Designing a minibinder against a MaoC family dehydratase

The target is a MaoC family dehydratase from Alphaproteobacteria.

Target sequence: MSEWELIDEDRTRAYADLTDDHNPLHLDNEFARETPLGRTIAHGTVTLAQVMRLLERSLGAEAVARGELRVRFQAPVYVGTRVRAVLQAAEMPDMPLSVAVECEDGRTTLSGTFIPEARS

Starting binder sequence: MLTKEELKEKVRKALKELNEILDEAYIEGKVPVDVRIVGSEERLLSFLEEESDEPPFSISISVEEN

In silico complex, binder last:
């Protein structure tokens, strides 16, 4: 599993620059306050990136590229929240692995399964 | 064959499109959103936060929502 990571304004701004996604929903508290969410949220793919980094650190980038990741985005991450990616190791190398991103308050924002490519 | 820069641009565009879908879903409370990311020998999912010494190869990123 990863360490707890704070998704603060600085990190969200850096991600906006990296992805060229400057939607004010992620960056502007005044704008976000007028939405049903009420607060700025991280870009949805921030949690996907955390999972991919954990997978690549655990399995190597080539194995991740050859496999299939299925994820379910279940809830936004509000800016200022600590989150952590988790991975359950499989008992066998070619069995699916469970992944998730948890918020510090116990909610799961992303869940999924990584399916390795079966090697001949 | 894509250059490394062309590949990064494709990944950036795909992430932005997925983020737009997620933004709308979260605002309207239309969750969960299911996404499948598929790689192959001619496809590689690469995230901007991670770099490797990859040889040149074809990459295609698809996001499916059903």
């Amino acid at each position: 599993m990863s360490e707890w990571e704070l998704i603060d304004e600085d990190r969200t701004r850096a991600y906006a620059d990296l992805t060229d996604d400057h939607n004010p929903l992620h960056l502007d508290n005044e704008f976000a306050r007028e939405t049903p969410l009420g607060r700025t949220i991280a870009h949805g793919t921030v949690t996907l990136a955390q999972v991919m980094r954990l997978l690549e650190r655990s399995l190597g980038a080539e194995a991740v590229a050859r496999g299939e990741l299925r994820v379910r985005f279940q809830a936004p991450v509000y800016v200022g929240t600590r989150v952590r990616a988790v991975l359950q190791a499989a008992e066998m190398p070619d069995m699916p692995l469970s992944v998730a991103v948890e918020c510090e308050d116990g909610r799961t924002t992303l869940s999924g399964t990584f399916i390795p490519e079966a090697r001949s | 064959m894509l250059t490394k820069e062309e590949l990064k641009e494709k990944v950036r565009k795909a992430l932005k499109e997925l983020n737009e879908i997620l933004d709308e879903a979260y605002i309207e409370g239309k969750v969960p959103v299911d996404v499948r990311i598929v790689g192959s020998e001619e496809r590689l999912l690469s995230f901007l936060e991670e770099e490797s010494d990859e040889p040149p190869f074809s990459i295609s990123i698809s996001v499916e929502e059903n």

Every structure and binding outcome here is a computed prediction, with nothing measured in the laboratory.

What happens when the binder's Phe47 goes to Met and Glu50 to Gly? The modelled interface is about as good as before, so the starting design remains the incumbent, the best so far and the basis for the next round. Neither position 47, in the second helix, nor loop position 50 keeps a stable contact with the target before or after.

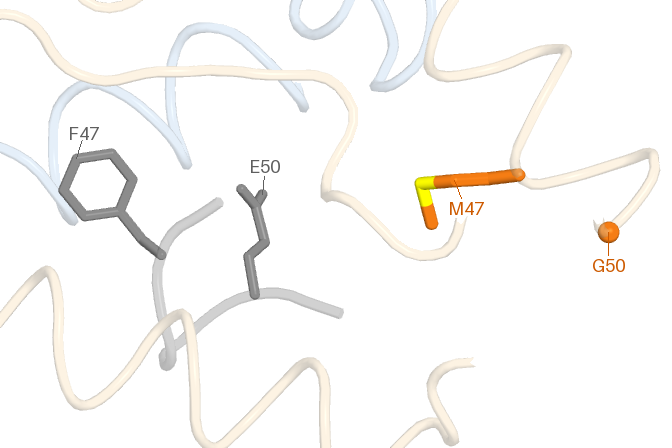
Phe47 to Met and Glu50 to Gly, with old side chains in gray and new in orange; target residues, otherwise blue, are too distant to be drawn. These views use one predicted model apiece and draw its polar contacts as dashes; the discussion ignores those that don't recur across predictions.

How does the binder fare with Glu41 to Leu and Leu45 to Arg, both in the second helix? The modelled interface improves greatly, and this becomes the incumbent. Neither old side chain had a steady partner. Leu41 now nestles against the target's Met52, Gly67, Glu68, Leu69 and Phe114, while Arg45 lies along the target's Ala49, Met52 and Arg53 and forms a salt bridge with its Glu56. Covering a largely nonpolar patch and pairing opposite charges are both plausible gains, though this round cannot separate them.

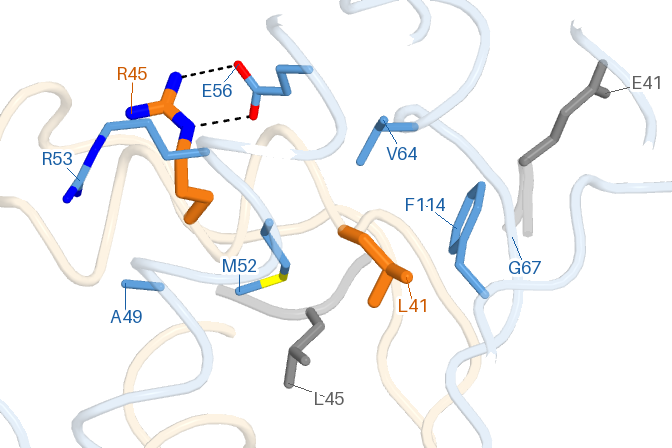
Glu41 to Leu and Leu45 to Arg, with target residues including Met52, Glu56 and Phe114.

What comes of Val35 to Ala in the first strand, with Glu49 to Ile in the second helix? The pair is computed to be unfavorable and is dropped. Ala35 keeps the backbone hydrogen bond to the target's Val71 but no longer reaches its Phe73. Glu49 touched the target's Ala49 and formed a salt bridge with its Arg53, whereas uncharged Ile49 only grazes that arginine. Either loss could matter.

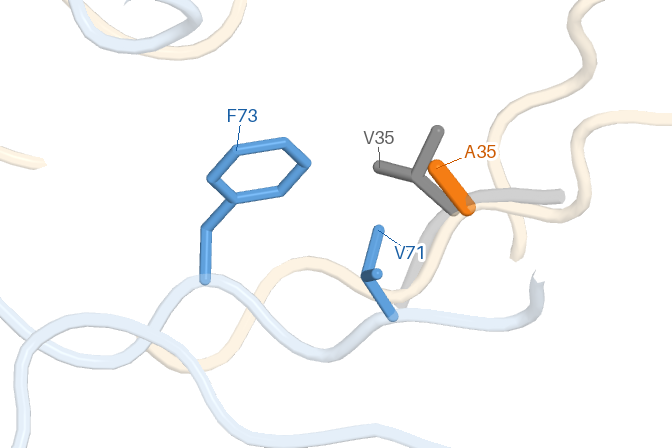
Val35 to Ala beside the target's Val71 and Phe73.

What do the loop mutations Pro32 to Tyr and Gly39 to Trp do? The modelled interface deteriorates sharply, and the incumbent stays. Tyr32 keeps proline's contact with the target's Arg72 and adds its Gln74. Trp39 reaches the target's Met52 and Ala65, but glycine's backbone hydrogen bond to target Gly67 disappears, and binder Leu41 parts from target Met52 and Leu69. The bulky ring may be crowding the leucine out.

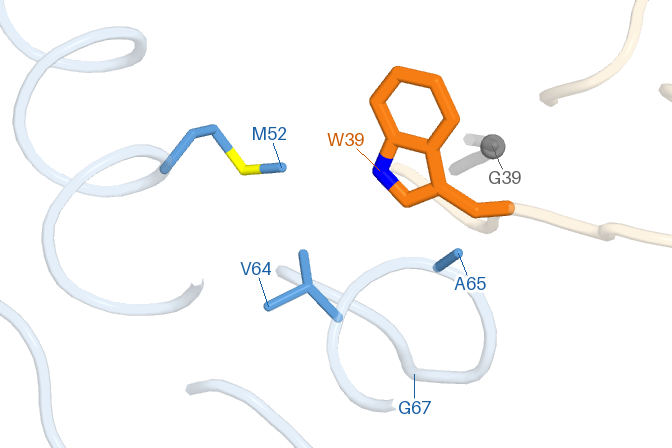
Gly39 to Trp among the target's Met52, Val64, Ala65 and Gly67.

Does Val33 to Ile, in the first strand, make a difference? It is computed to be neutral and is not kept. Both residues make the same backbone hydrogen bond with the target's Phe73, an interaction to which a longer side chain presumably adds little.

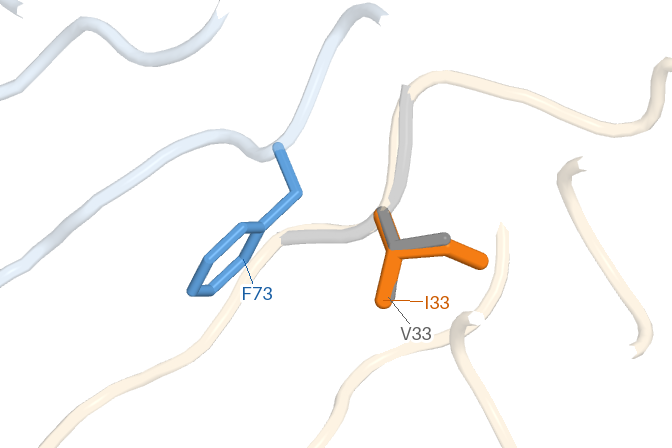
Val33 to Ile next to the target's Phe73.

What about Leu22 to Ala in the first helix? The modelled interface deteriorates, so leucine stays. Leu22 rests against the target's Gly44 and Phe73, while alanine touches only Phe73. Other contacts along the helix shift, with the binder's Asn19 gaining a hydrogen bond and its Lys16 and Tyr26 losing theirs to the target backbone. The larger side chain probably helps seat the helix.

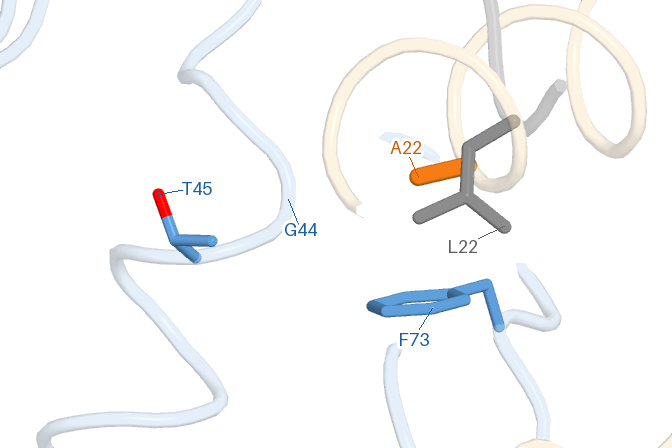
Leu22 to Ala with the target's Gly44, Thr45 and Phe73.

How does Leu41 to Arg turn out? This mutation is computed to be strongly unfavorable and is discarded. Arginine holds none of leucine's contacts, including those with the target's Met52 and Phe114, and binder Leu44 also loses Met52. Since the original glutamate found no steady partner either, this patch appears to prefer a hydrophobic side chain to a charge of either sign.

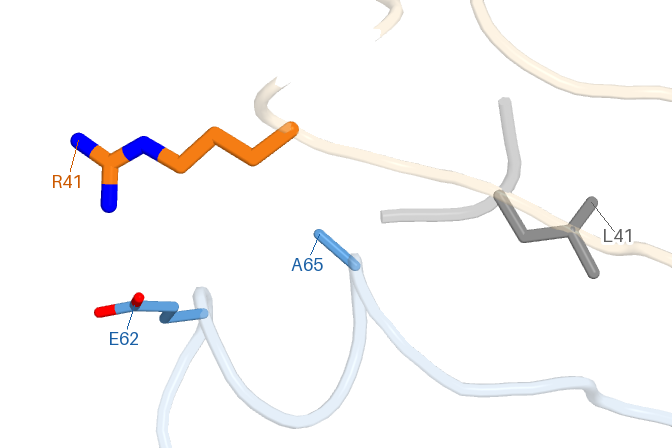
Leu41 to Arg with the target's Glu62 and Ala65.

What follows from Arg36 to Leu in the first strand, together with Glu49 to His? The modelled interface deteriorates, and neither is kept. Leu36 touches the target's Glu68 and Arg70, avoiding arginine's like-charge approach to Arg70 but giving up its salt bridge with Glu68. His49 makes a hydrogen bond to the target's Arg53 in place of a salt bridge. The lost charge pairs may explain the result, although binder Glu51 picks up a bridge to Arg53.

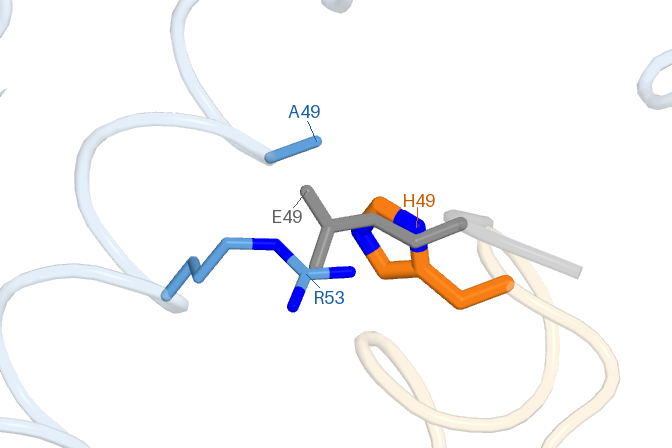
Glu49 to His near the target's Ala49 and Arg53.

Where does Ser40 to Glu, in the loop before the second helix, lead? The modelled interface improves, giving a new incumbent. Serine only brushed the target's Ala65, whereas glutamate lies against its Arg66, and neighboring binder Leu41 gains a backbone hydrogen bond to Ala65. An acidic side chain suits an arginine neighbor, but no salt bridge appears, so the benefit may come from a better seated loop.

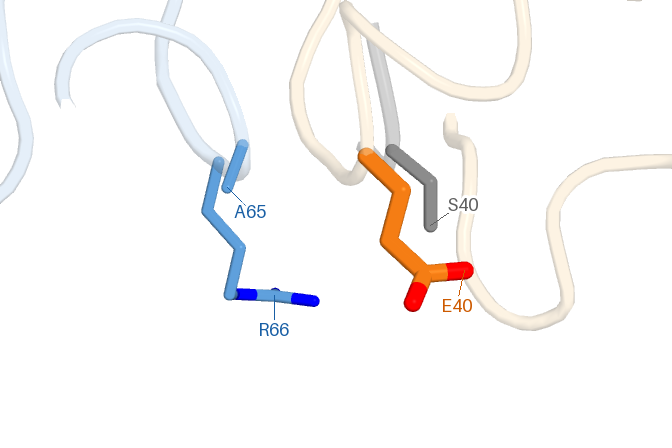
Ser40 to Glu beside the target's Ala65 and Arg66.

What is the effect of Leu15 to Pro in the first helix? It is computed to be highly unfavorable, and the incumbent stands. Leucine sat against the target's Thr19 and Thr45, which proline hardly reaches. Proline also lacks the amide hydrogen that a helix relies on, and a resulting distortion might explain why the binder's distant Gly39 and Leu41 lose their backbone hydrogen bonds to the target.

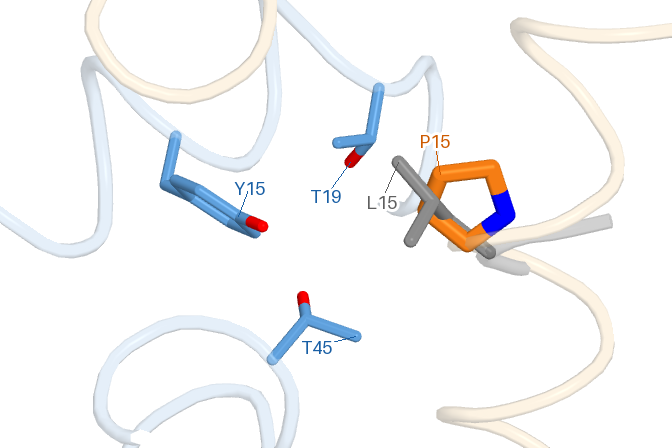
Leu15 to Pro with the target's Tyr15, Thr19 and Thr45.

How does the design respond to Glu42 to Gln in the second helix? The modelled interface holds level, and Glu42 stays. Glutamine removes a negative charge near the target's Glu56 and preserves the backbone hydrogen bond with its Val64. That repulsion may cost little, or the relief may be offset as binder Glu49 loses its packing against target Arg53.

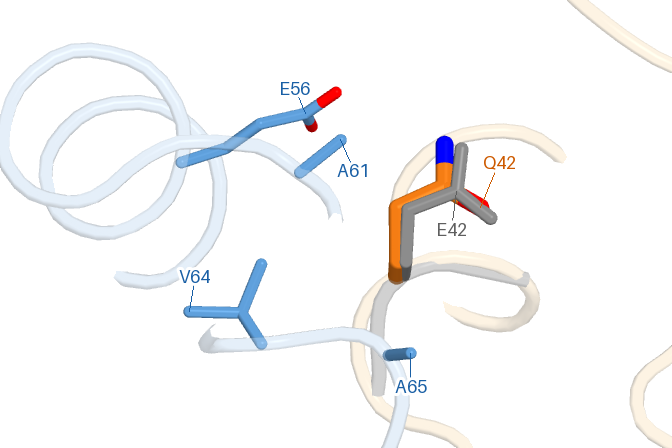
Glu42 to Gln near the target's Glu56, Ala61, Val64 and Ala65.

What do Leu18 to Ile and Asp23 to Asn bring to the first helix? Together they are computed to be favorable, and both enter the incumbent. The direct contacts do not explain why: position 18 still touches the target's Thr45, and position 23 still meets its Leu25 and hydrogen bonds to its His26. Binder Asp23 lies near the target's Asp21 in several earlier models, so a neutral amide may ease repulsion, but neither mutation is tested alone.

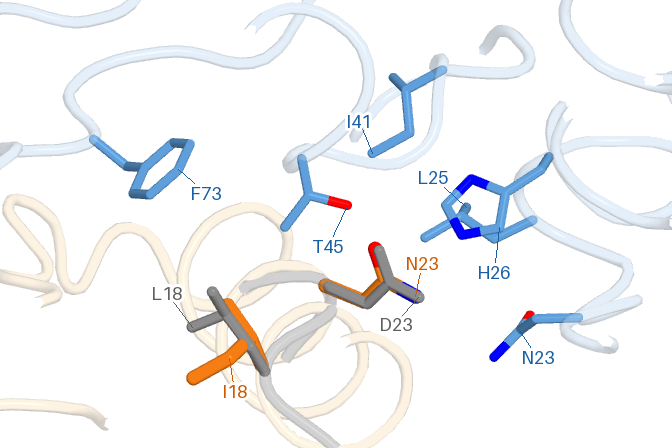
Leu18 to Ile and Asp23 to Asn, with target residues including Leu25, His26, Thr45 and Phe73.

What if Glu49 goes to Thr and the loop residue Ser58 to Lys? The modelled interface neither improves nor deteriorates appreciably, and the incumbent is retained. Thr49 only skims the target's Ala49 and Arg53, and Lys58 loses serine's faint touch on its Arg66. Binder Glu51 takes over the salt bridge to Arg53, which may compensate and suggests that Glu49 itself is replaceable.

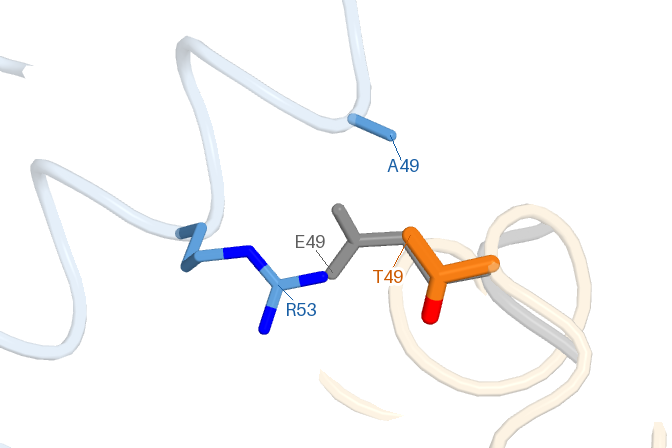
Glu49 to Thr by the target's Ala49 and Arg53.

Does Lys16 to Val, in the first helix, change the picture? The computed outcome is essentially the same, so lysine stays. Both side chains lean on the target's Asp21, and lysine has no salt bridge there to lose, which may be why its charge seems dispensable.

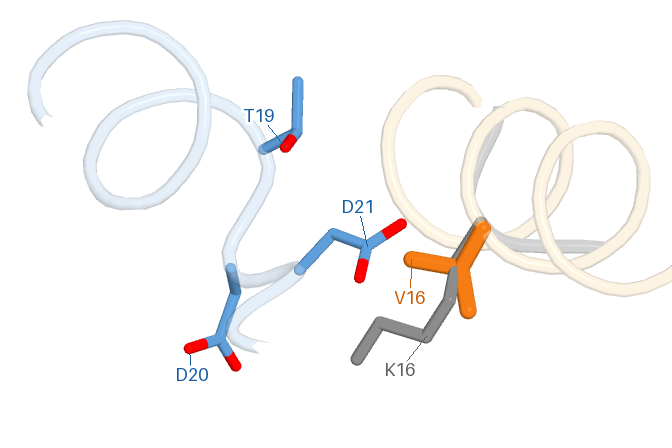
Lys16 to Val alongside the target's Thr19, Asp20 and Asp21.

How do Leu15 to Val and, in the second helix, Leu48 to His work out? The modelled interface deteriorates severely, and both are dropped. Val15 still touches the target's Thr45 and adds its Thr19, but His48 gives up leucine's contact with target Leu18. Binder Gly39 also loses its backbone hydrogen bond. Valine's weaker preference for helices or histidine's polarity at a nonpolar contact could be responsible.

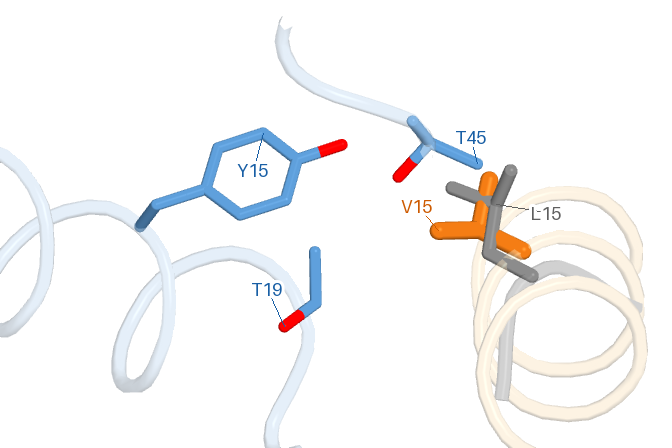
Leu15 to Val with the target's Tyr15, Thr19 and Thr45.

What results from Pro32 to Asp with Leu48 to Phe? This round is computed to be very unfavorable, leaving the incumbent in place. Asp32 stays against the target's Arg72 and adds a backbone hydrogen bond to its Phe73. Phe48 trades the target's Leu18 for its Tyr15, Leu48, Ala49 and Met52. Meanwhile the binder's Arg36, Ile37 and Gly39 lose contacts with target Glu68, Leu69 and Gly67, so the local gains may come at the expense of the strand's fit.

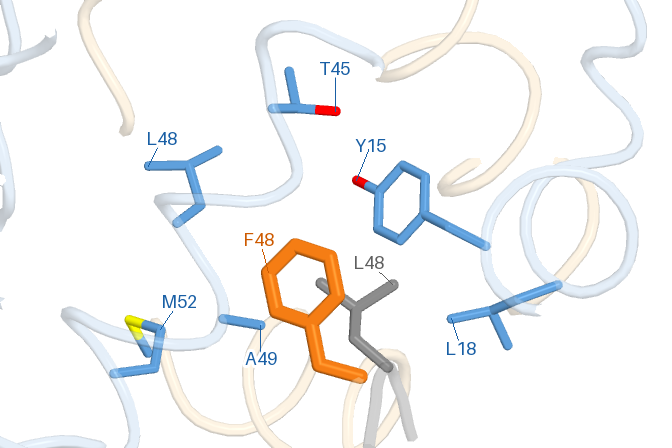
Leu48 to Phe amid the target's Tyr15, Leu18, Leu48, Ala49 and Met52.

What happens with Asn23 to Phe and Glu40 to Asp? The modelled interface deteriorates, and the pair is set aside. Phe23 still meets the target's Leu25 but cannot supply the hydrogen bond to its His26. Asp40 turns the contact with target Arg66 into a salt bridge. The lost hydrogen bond is a plausible cause, though the shorter side chain at position 40 may contribute.

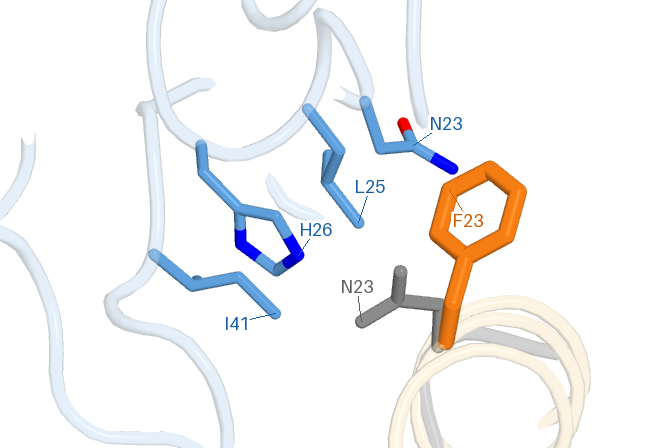
Asn23 to Phe facing the target's Asn23, Leu25, His26 and Ile41.

The best design overall carries Leu18 to Ile, Asp23 to Asn, Ser40 to Glu, Glu41 to Leu and Leu45 to Arg. Its interface is predicted with confidence and is computed to be far more favorable than the starting one.

Final binder sequence: MLTKEELKEKVRKALKEINEILNEAYIEGKVPVDVRIVGELERLRSFLEEESDEPPFSISISVEEN

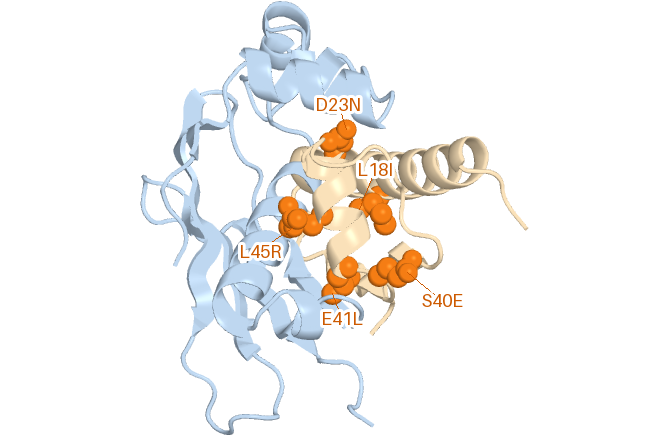
The final complex, with the target pale blue, the binder pale orange and side chains that differ from the start as orange spheres.

Against this target, the predictions most clearly favor a hydrophobic side chain such as leucine at binder position 41, covering the target's Met52 and Phe114. They also favor Glu40 beside target Arg66, and Leu22 over alanine against target Gly44 and Phe73. Arg45, which bridges to target Glu56, and Ile18 and Asn23, which meet target Thr45 and His26 respectively, are supported only as parts of paired mutations.

The favored designs keep backbone hydrogen bonds from the binder's Val33, Val35, Ile37 and Gly39 to the target's Phe73, Val71, Leu69 and Gly67, with salt bridges from binder Asp34 and Arg36 to target Arg72 and Glu68. Binder Asn19 and Tyr26 add hydrogen bonds from the first helix, though neither is varied. There appears to be some freedom at binder positions 16, 33 and 42.

The predictions argue against a charge at binder position 41 or proline at 15. Less certainly, because these mutations come in pairs, they also discourage bulk at 39, shrinking Val35, losing the polar group at 23 and replacing Leu48. New contacts do not appear to pay when they disturb the backbone pairing or displace Leu41.